The target is the PTS lactose/cellobiose transporter subunit IIA from Aerococcus.

Target sequence: MDKADERLILELISNSARASDLCDEALEAAKQGVFQQSDILLHQAEEAIAEAHDCQFSLLTKQAQGEDVEVNILMVHGQDHLNRATISHKFTLELCVVYKKLFKQL

Starting binder: DDDSVDELAADILRQLLESKSDRKKDTILVLARYMIEKRVRITPAQAREIARLAKARYGGDPAVLDLVFALAAKNGHSDDDRRRRRRRR

Backbone model:
Amino acid sequence: MDKADERLILELISNSARASDLCDEALEAAKQGVFQQSDILLHQAEEAIAEAHDCQFSLLTKQAQGEDVEVNILMVHGQDHLNRATISHKFTLELCVVYKKLFKQL
Amino acid sequence: DDDSVDELAADILRQLLESKSDRKKDTILVLARYMIEKRVRITPAQAREIARLAKARYGGDPAVLDLVFALAAKNGHSDDDRRRRRRRR
Repeated sequence: MDKADERLILELISNSARASDLCDEALEAAKQGVFQQSDILLHQAEEAIAEAHDCQFSLLTKQAQGEDVEVNILMVHGQDHLNRATISHKFTLELCVVYKKLFKQL
Repeated sequence: DDDSVDELAADILRQLLESKSDRKKDTILVLARYMIEKRVRITPAQAREIARLAKARYGGDPAVLDLVFALAAKNGHSDDDRRRRRRRR
């Protein structure tokens, strides 16, 4: 596997894992009523997801240009991590709305 | 370069081991196996840190411990040790 491709796959994994952790942190902040912090963390998670998508796009573009991009277990796992992070982000956004409504009732 | 990609892989493994999420185990296993197969170079300090984190976070999980300790033992050679041997005076 080309080192440039390896770097893209590793960055895809890193950004996806970071995005998931930021979503978890944002939910904990929302549970504590610290909504400015939860909003910052969710924005950072969105940025990490965008970086992961850029890595995915770069790999797809190389393949479309006829480069031999090997599909291996690391790449498959990286794509799975990106999907998990994207879903986690969407659910965390919705849960934060619920916590904001709950805190307004106090 | 090759050294910067190896550094990135080691940093990502450390990041995954430090995560408080319980959903990182499968990625840790896949990455550690990949690093062993590709003979990713790690420093003795990196080897100690990943072993420490694995013991602290996954001490009850032999699959994670065995693989991370194997990586640390197998790939934990220092560039300084090799360069000292080659440039020895």

All the structures and binding outcomes here come from computation, and none has been measured.

Q: Could the binder edits D2L and L16V boost predicted affinity for the target?

A: No, they likely reduce it, so the starting design remains the running best. Both sit in the binder's first helix. D2 rests against target K3, whereas leucine finds no stable contact. Position 16 only grazes target A17 with either side chain, and the two effects can't be separated.

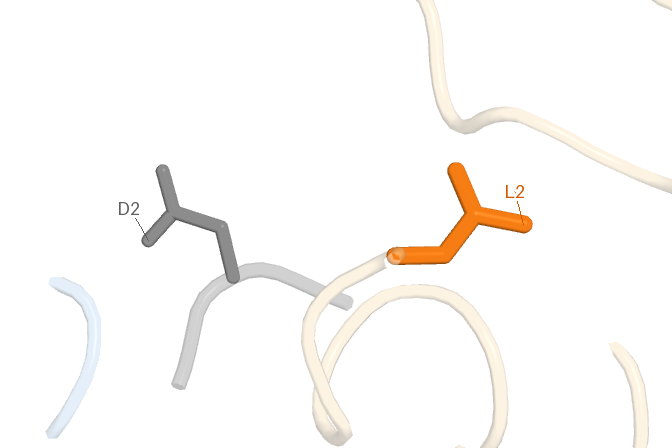
D2L, with the old binder overlaid on the new pose and the old side chain gray, the new one orange and no target residue (blue in other close-ups) near enough to draw. Only one of the repeated predictions is pictured each time, with dashes for its possible hydrogen bonds; the text goes by what most predictions agree on, which may be fewer bonds.

Q: Weaker or stronger in the model: the binder with K24R and K38L?

A: Much weaker, with no reliable pose. In the second helix, K24 lies against target A17 and H81 and forms a salt bridge with target D21, while K38 skims target M1 and E6. Arginine keeps the charge, so either its different shape or the leucine could be responsible.

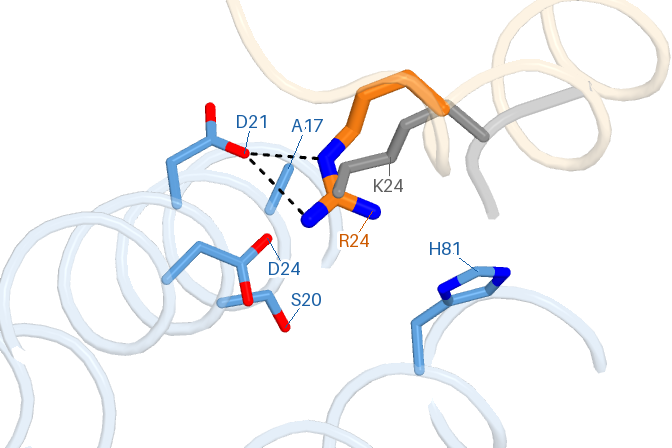
K24R with target A17, S20, D21, D24 and H81.

Q: True or false: the T27S, Y34H variant is predicted to bind less tightly than the running best.

A: False; it is predicted to bind more tightly and becomes the running best. Both edits shrink second-helix side chains while keeping them able to hydrogen-bond. Like the tyrosine, H34 nestles against target M1, E6 and L74 and hydrogen-bonds to E6. S27 keeps a hydrogen bond and packing with target H77 but gives up threonine's contacts with target H81, which binder D26 now hydrogen-bonds to. Either edit could supply the gain.

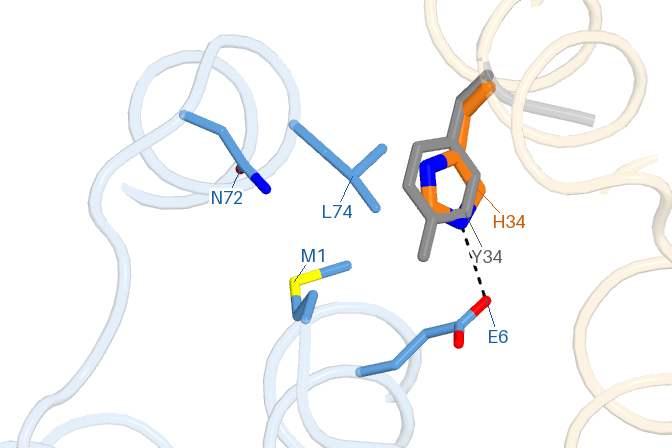
Y34H with target M1, E6, N72 and L74.

Q: Is predicted binding lost with I12V, R23E and S78P?

A: No, it's gained, and all three edits join the running best. In the first helix, V12 keeps isoleucine's contact with target S14 but not L10. In the loop, R23's salt bridge to target D24 gives way to a glutamate that brushes target H81 and R84. Position 78 stays off the interface, and binder D26 loses its hold on target H77, H81 and R84. These contacts, mostly losses, don't explain the improvement.

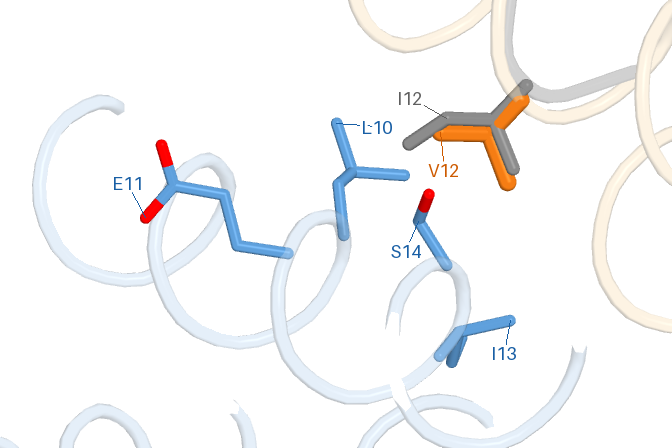
I12V with target L10, E11, I13 and S14.

Q: Would you expect D2A, S21N and D26V to destabilise the binder–target complex?

A: Yes, the complex is likely destabilised. A2 still meets target K3, loop residue N21 adds a hydrogen bond to target D24, and V26 sits more closely against target H77. However, binder S27 loses a backbone hydrogen bond to H77 that is present in the running best, a loss that may outweigh the additions.

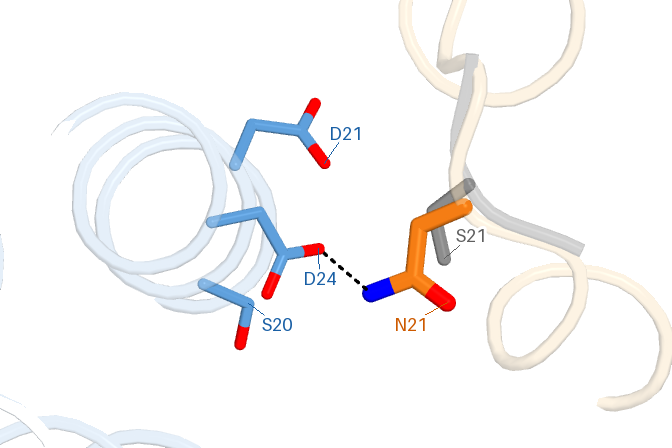
S21N with target S20, D21 and D24.

Q: Could D2A and R41L raise the binder's predicted affinity?

A: No, binding likely stays level, and neither edit is kept. Alanine lies against target K3 as aspartate did, and loop position 41 has no lasting target contact either way. A negative charge seems optional at position 2, which points to S21N or D26V as the previous round's problem.

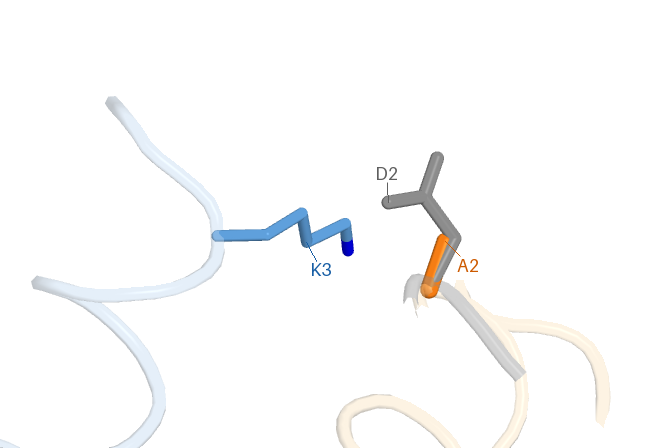
D2A with target K3.

Q: Is the binder with D1G, L16A and L31F modelled as weaker or stronger?

A: Far weaker, and it has no dependable pose. The original residues only skirt the target: D1 at R7, L16 at I13 and A17, and L31 at L10 and L74. The leucines may help the binder's first two helices fit together, though this round can't single out a cause.

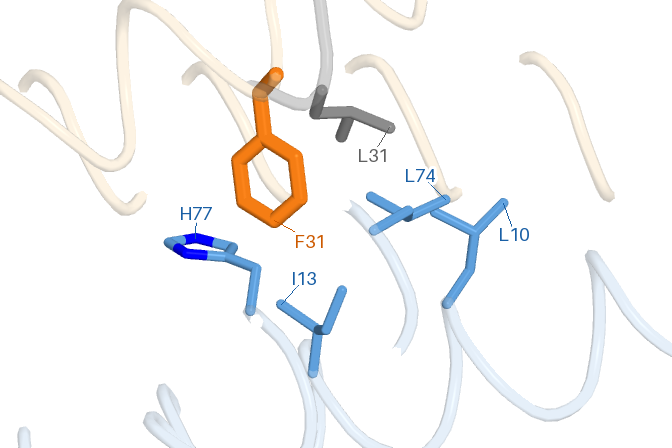
L31F with target L10, I13, L74 and H77.

Q: True or false: D2A with V40I gives looser predicted binding than the running best.

A: False; predicted binding is roughly equal, and the running best stands. A2 again keeps the contact with target K3, and loop position 40 stays at the fringe of target E6. Binder D26 gains packing on target H77 and a hydrogen bond to H81, but also nears the like charge of target D80, so these shifts may cancel.

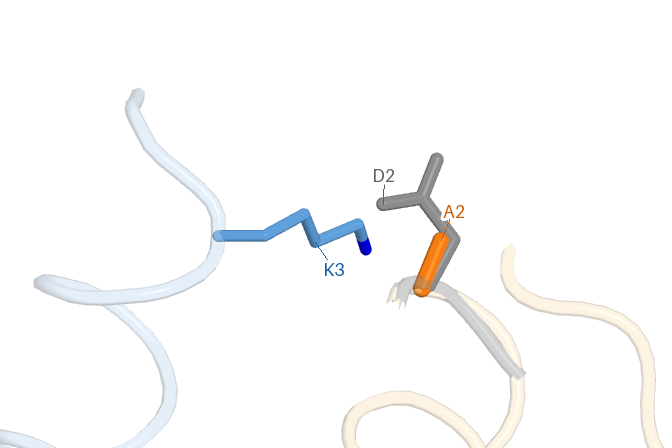
D2A with target K3.

Q: Does the model lose binding with V40I and D80E?

A: No, it's predicted to be preserved, with no gain to carry forward. I40 again only brushes target E6, and binder position 80, in the fifth helix, makes no stable target contact as either acid. Binder H34 loses its packing against E6 at no evident cost.

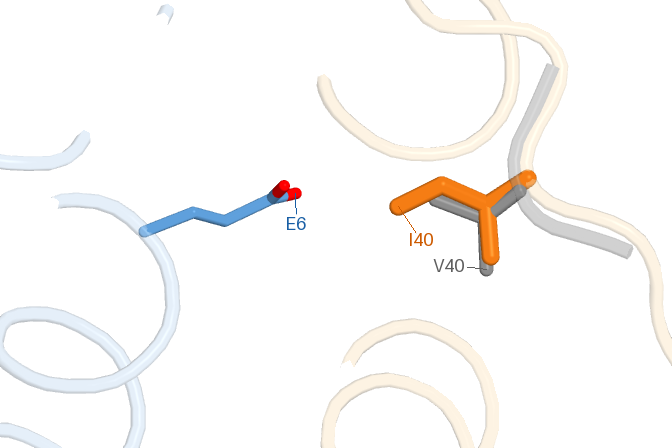
V40I with target E6.

Q: Would you expect a less stable complex with D1Y, V5I and D6N?

A: Yes, the complex is likely less stable. Y1 loses aspartate's faint contact with target R7. In the first helix, I5 keeps valine's contacts with target E6 and R7 but drops K3, and neutral N6 gives up D6's salt bridge to K3. Binder H34 also packs less against target E6. A looser hold on K3 is a plausible cause.

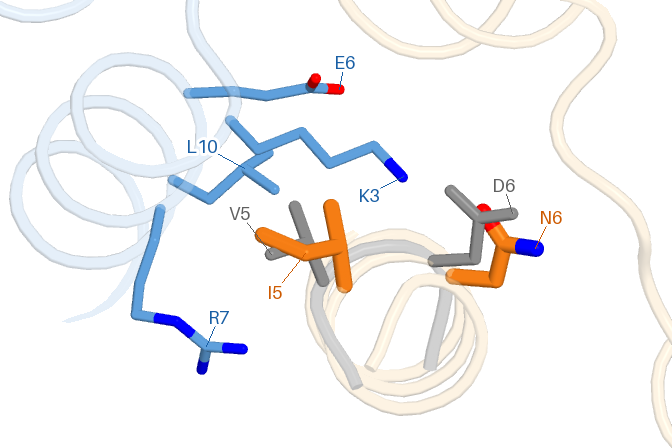
V5I and D6N with target K3, E6, R7 and L10.

Q: Could S19Y and S27N improve predicted binding?

A: No, they likely reduce it sharply. Loop residue S19 hydrogen-bonds to target D21. Tyrosine instead spreads over target A17, R18 and D21, and binder K24's salt bridge to D21 disappears. N27 contacts target H81 but loses serine's bonds and packing with H77. Two polar anchors are disturbed together, and either could matter.

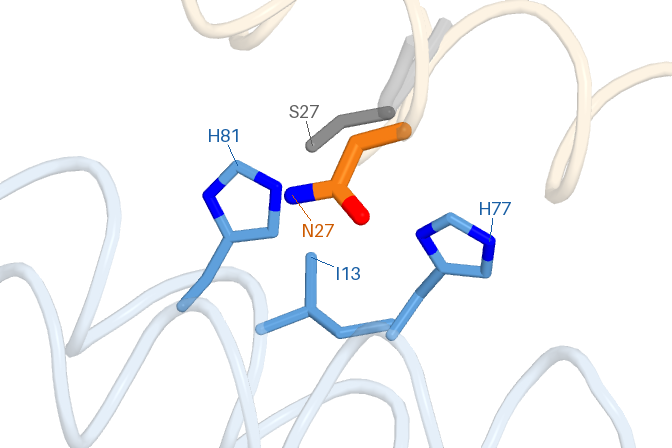
S27N with target I13, H77 and H81.

Q: Weaker or stronger, by prediction: the binder with A9G and Q15D?

A: Weaker. Both edits strip contacts from the first helix. Glycine lacks the methyl that A9 sets against target L10, and it also tends to destabilise helices. Q15 lies along target S14, hydrogen-bonding to its side chain and backbone, while the shorter aspartate seems unable to reach.

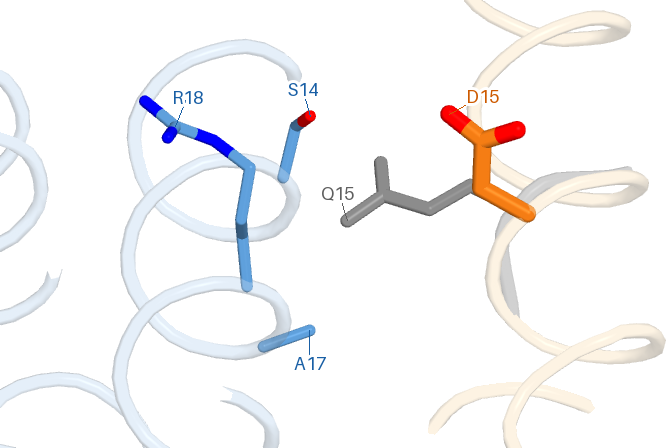
Q15D with target S14, A17 and R18.

Q: True or false: the S21T, H34F variant is expected to bind less tightly than the running best.

A: True, it is predicted to bind less tightly. T21, like serine, only skims target D21 and D24. F34 covers target M1, E6 and L74 but cannot make the hydrogen bond to E6 that histidine and tyrosine both provide, and binder V5 loses contact with E6 too. The missing bond is a reasonable suspect, although T21 may contribute.

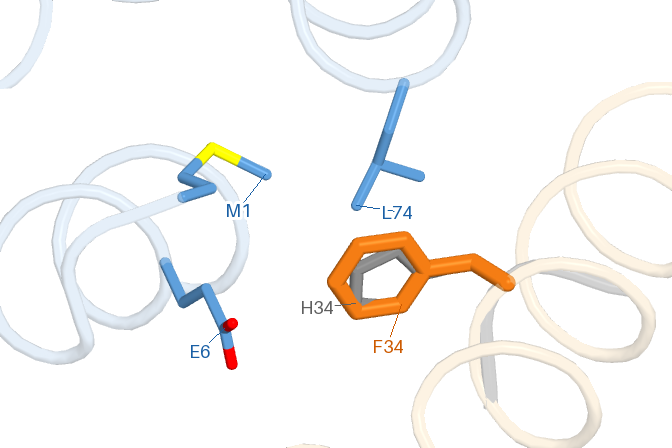
H34F with target M1, E6 and L74.

Q: Is any predicted binding lost with K24N and S27T?

A: No, it's about preserved, and the running best is unchanged. N24 gives up lysine's contact with target A17 and salt bridge to target D21. T27 trades target H77 for I13 while still bonding to H81. Meanwhile binder E23 gains a salt bridge to target R84, and binder L16 and L31 settle against target I13 and L74 respectively, which may compensate.

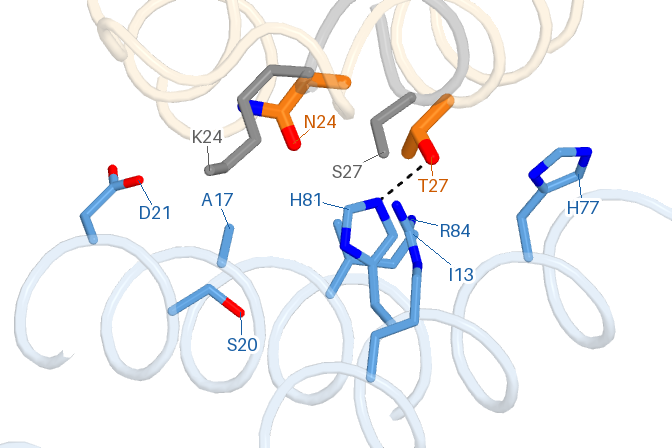
S27T and K24N with target I13, A17, S20, D21, H77, H81 and R84.

Q: Would you expect D2N, S19F and E23Q to destabilise the complex?

A: Yes, it is likely much less stable. N2 still touches target K3, and Q23 remains peripheral. F19 behaves like the earlier tyrosine, covering target A17, R18 and D21 while the serine's hydrogen bond and binder K24's salt bridge to D21 vanish. Binder Q15 also loses part of its grip on target S14. The repeated pattern suggests that a ring here crowds out polar contacts.

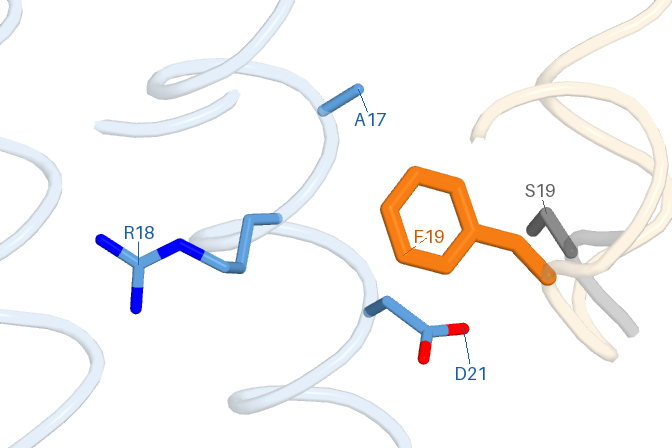
S19F with target A17, R18 and D21.

Q: Could L16V and L31A boost affinity in the model?

A: No, they likely cut it severely, leaving no trustworthy pose. Both edits shrink leucines that only graze the target, L16 near I13 and A17 and L31 near L10 and L74. Such light contacts hardly explain the drop, so a role in supporting the binder's fold is again plausible.

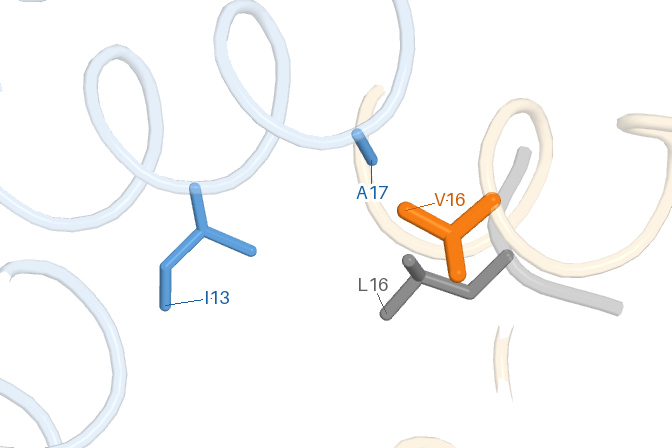
L16V, overlaid on the earlier design's pose, with target I13 and A17.

Q: Weaker or stronger, as computed: the binder with V5D and K24I?

A: Much weaker, with no convincing placement on the target. V5 tucks against target K3, E6 and R7, and aspartate would put a charge into that snug site, next to the acidic E6. Isoleucine cannot replace K24's salt bridge to target D21, but K24N with S27T lost that bridge without harm, so its absence is probably not the whole story.

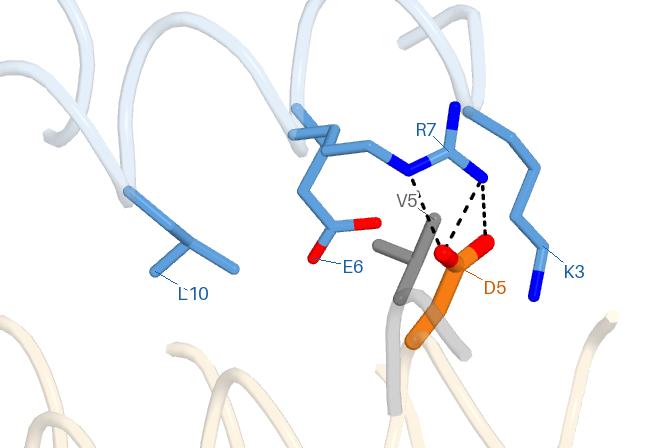
V5D with target K3, E6, R7 and L10.

Q: True or false: L31A with K38V is predicted to bind less tightly than the running best.

A: True, and by a wide predicted margin. A31 loses leucine's light contacts with target L10 and L74, while position 38 shifts from skimming target M1 to skimming E6. Binder K24 and S27 gain packing on target H81, but S27 loses it on H77 and V12 on S14. The interface seems to shift, as might happen if L31 normally braces the helices, though K38V could share the blame.

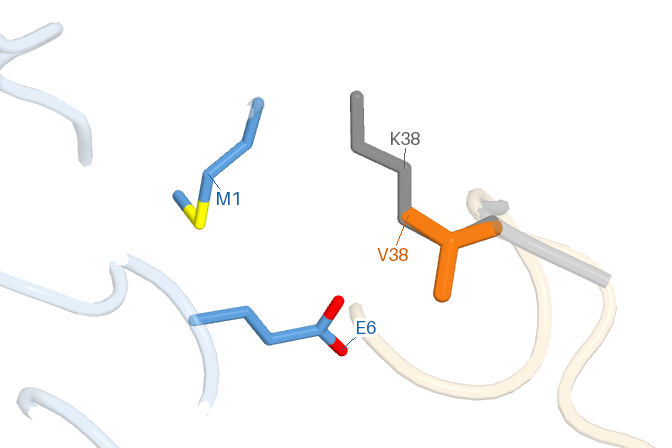
K38V with target M1 and E6.

The best design overall is the one from round four, carrying I12V, R23E, T27S, Y34H and S78P. It has a confidently modelled interface and is predicted to bind far better than the start.

Final binder: DDDSVDELAADVLRQLLESKSDEKKDSILVLARHMIEKRVRITPAQAREIARLAKARYGGDPAVLDLVFALAAKNGHPDDDRRRRRRRR

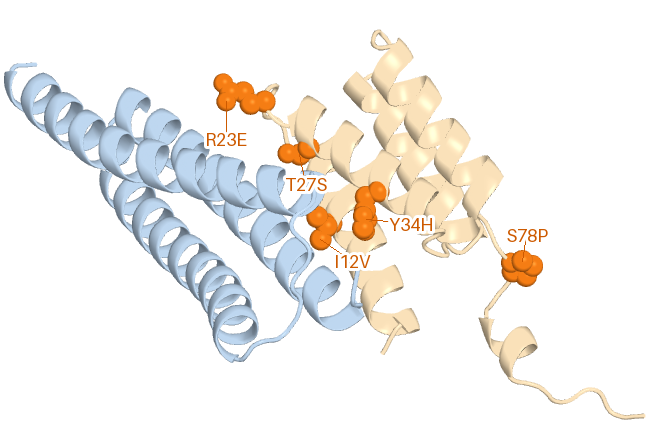
The final complex, with the target pale blue, the binder pale orange and side chains that differ from the start as orange spheres.

The predictions favor a binder whose first two helices carry the interface. On the first, compact nonpolar residues at 5, 9 and 12, together with L8, cover the target from K3 to S14. S4 hydrogen-bonds to target R7, an acid at 6 pairs with target K3, and glutamine at 15 reaches target S14. Position 2 tolerates alanine.

Target D21 is met by a small serine at binder position 19 and a lysine at 24, although asparagine at 24 is tolerated alongside T27. On the second helix, the models favor a small hydroxyl side chain at 27 for target H77 and H81, valine at 30 against target I73, L74 and H77, and a ring at 34 that can hydrogen-bond to target E6.

They disfavor aromatics at 19, aspartate at 5 or 15, glycine at 9, and replacing S21, K38 or the leucines at 16 and 31. Each of those changes came with other edits, so the warnings are inferences. The most consistent concern S19 and L31, where every variant is predicted to bind far worse.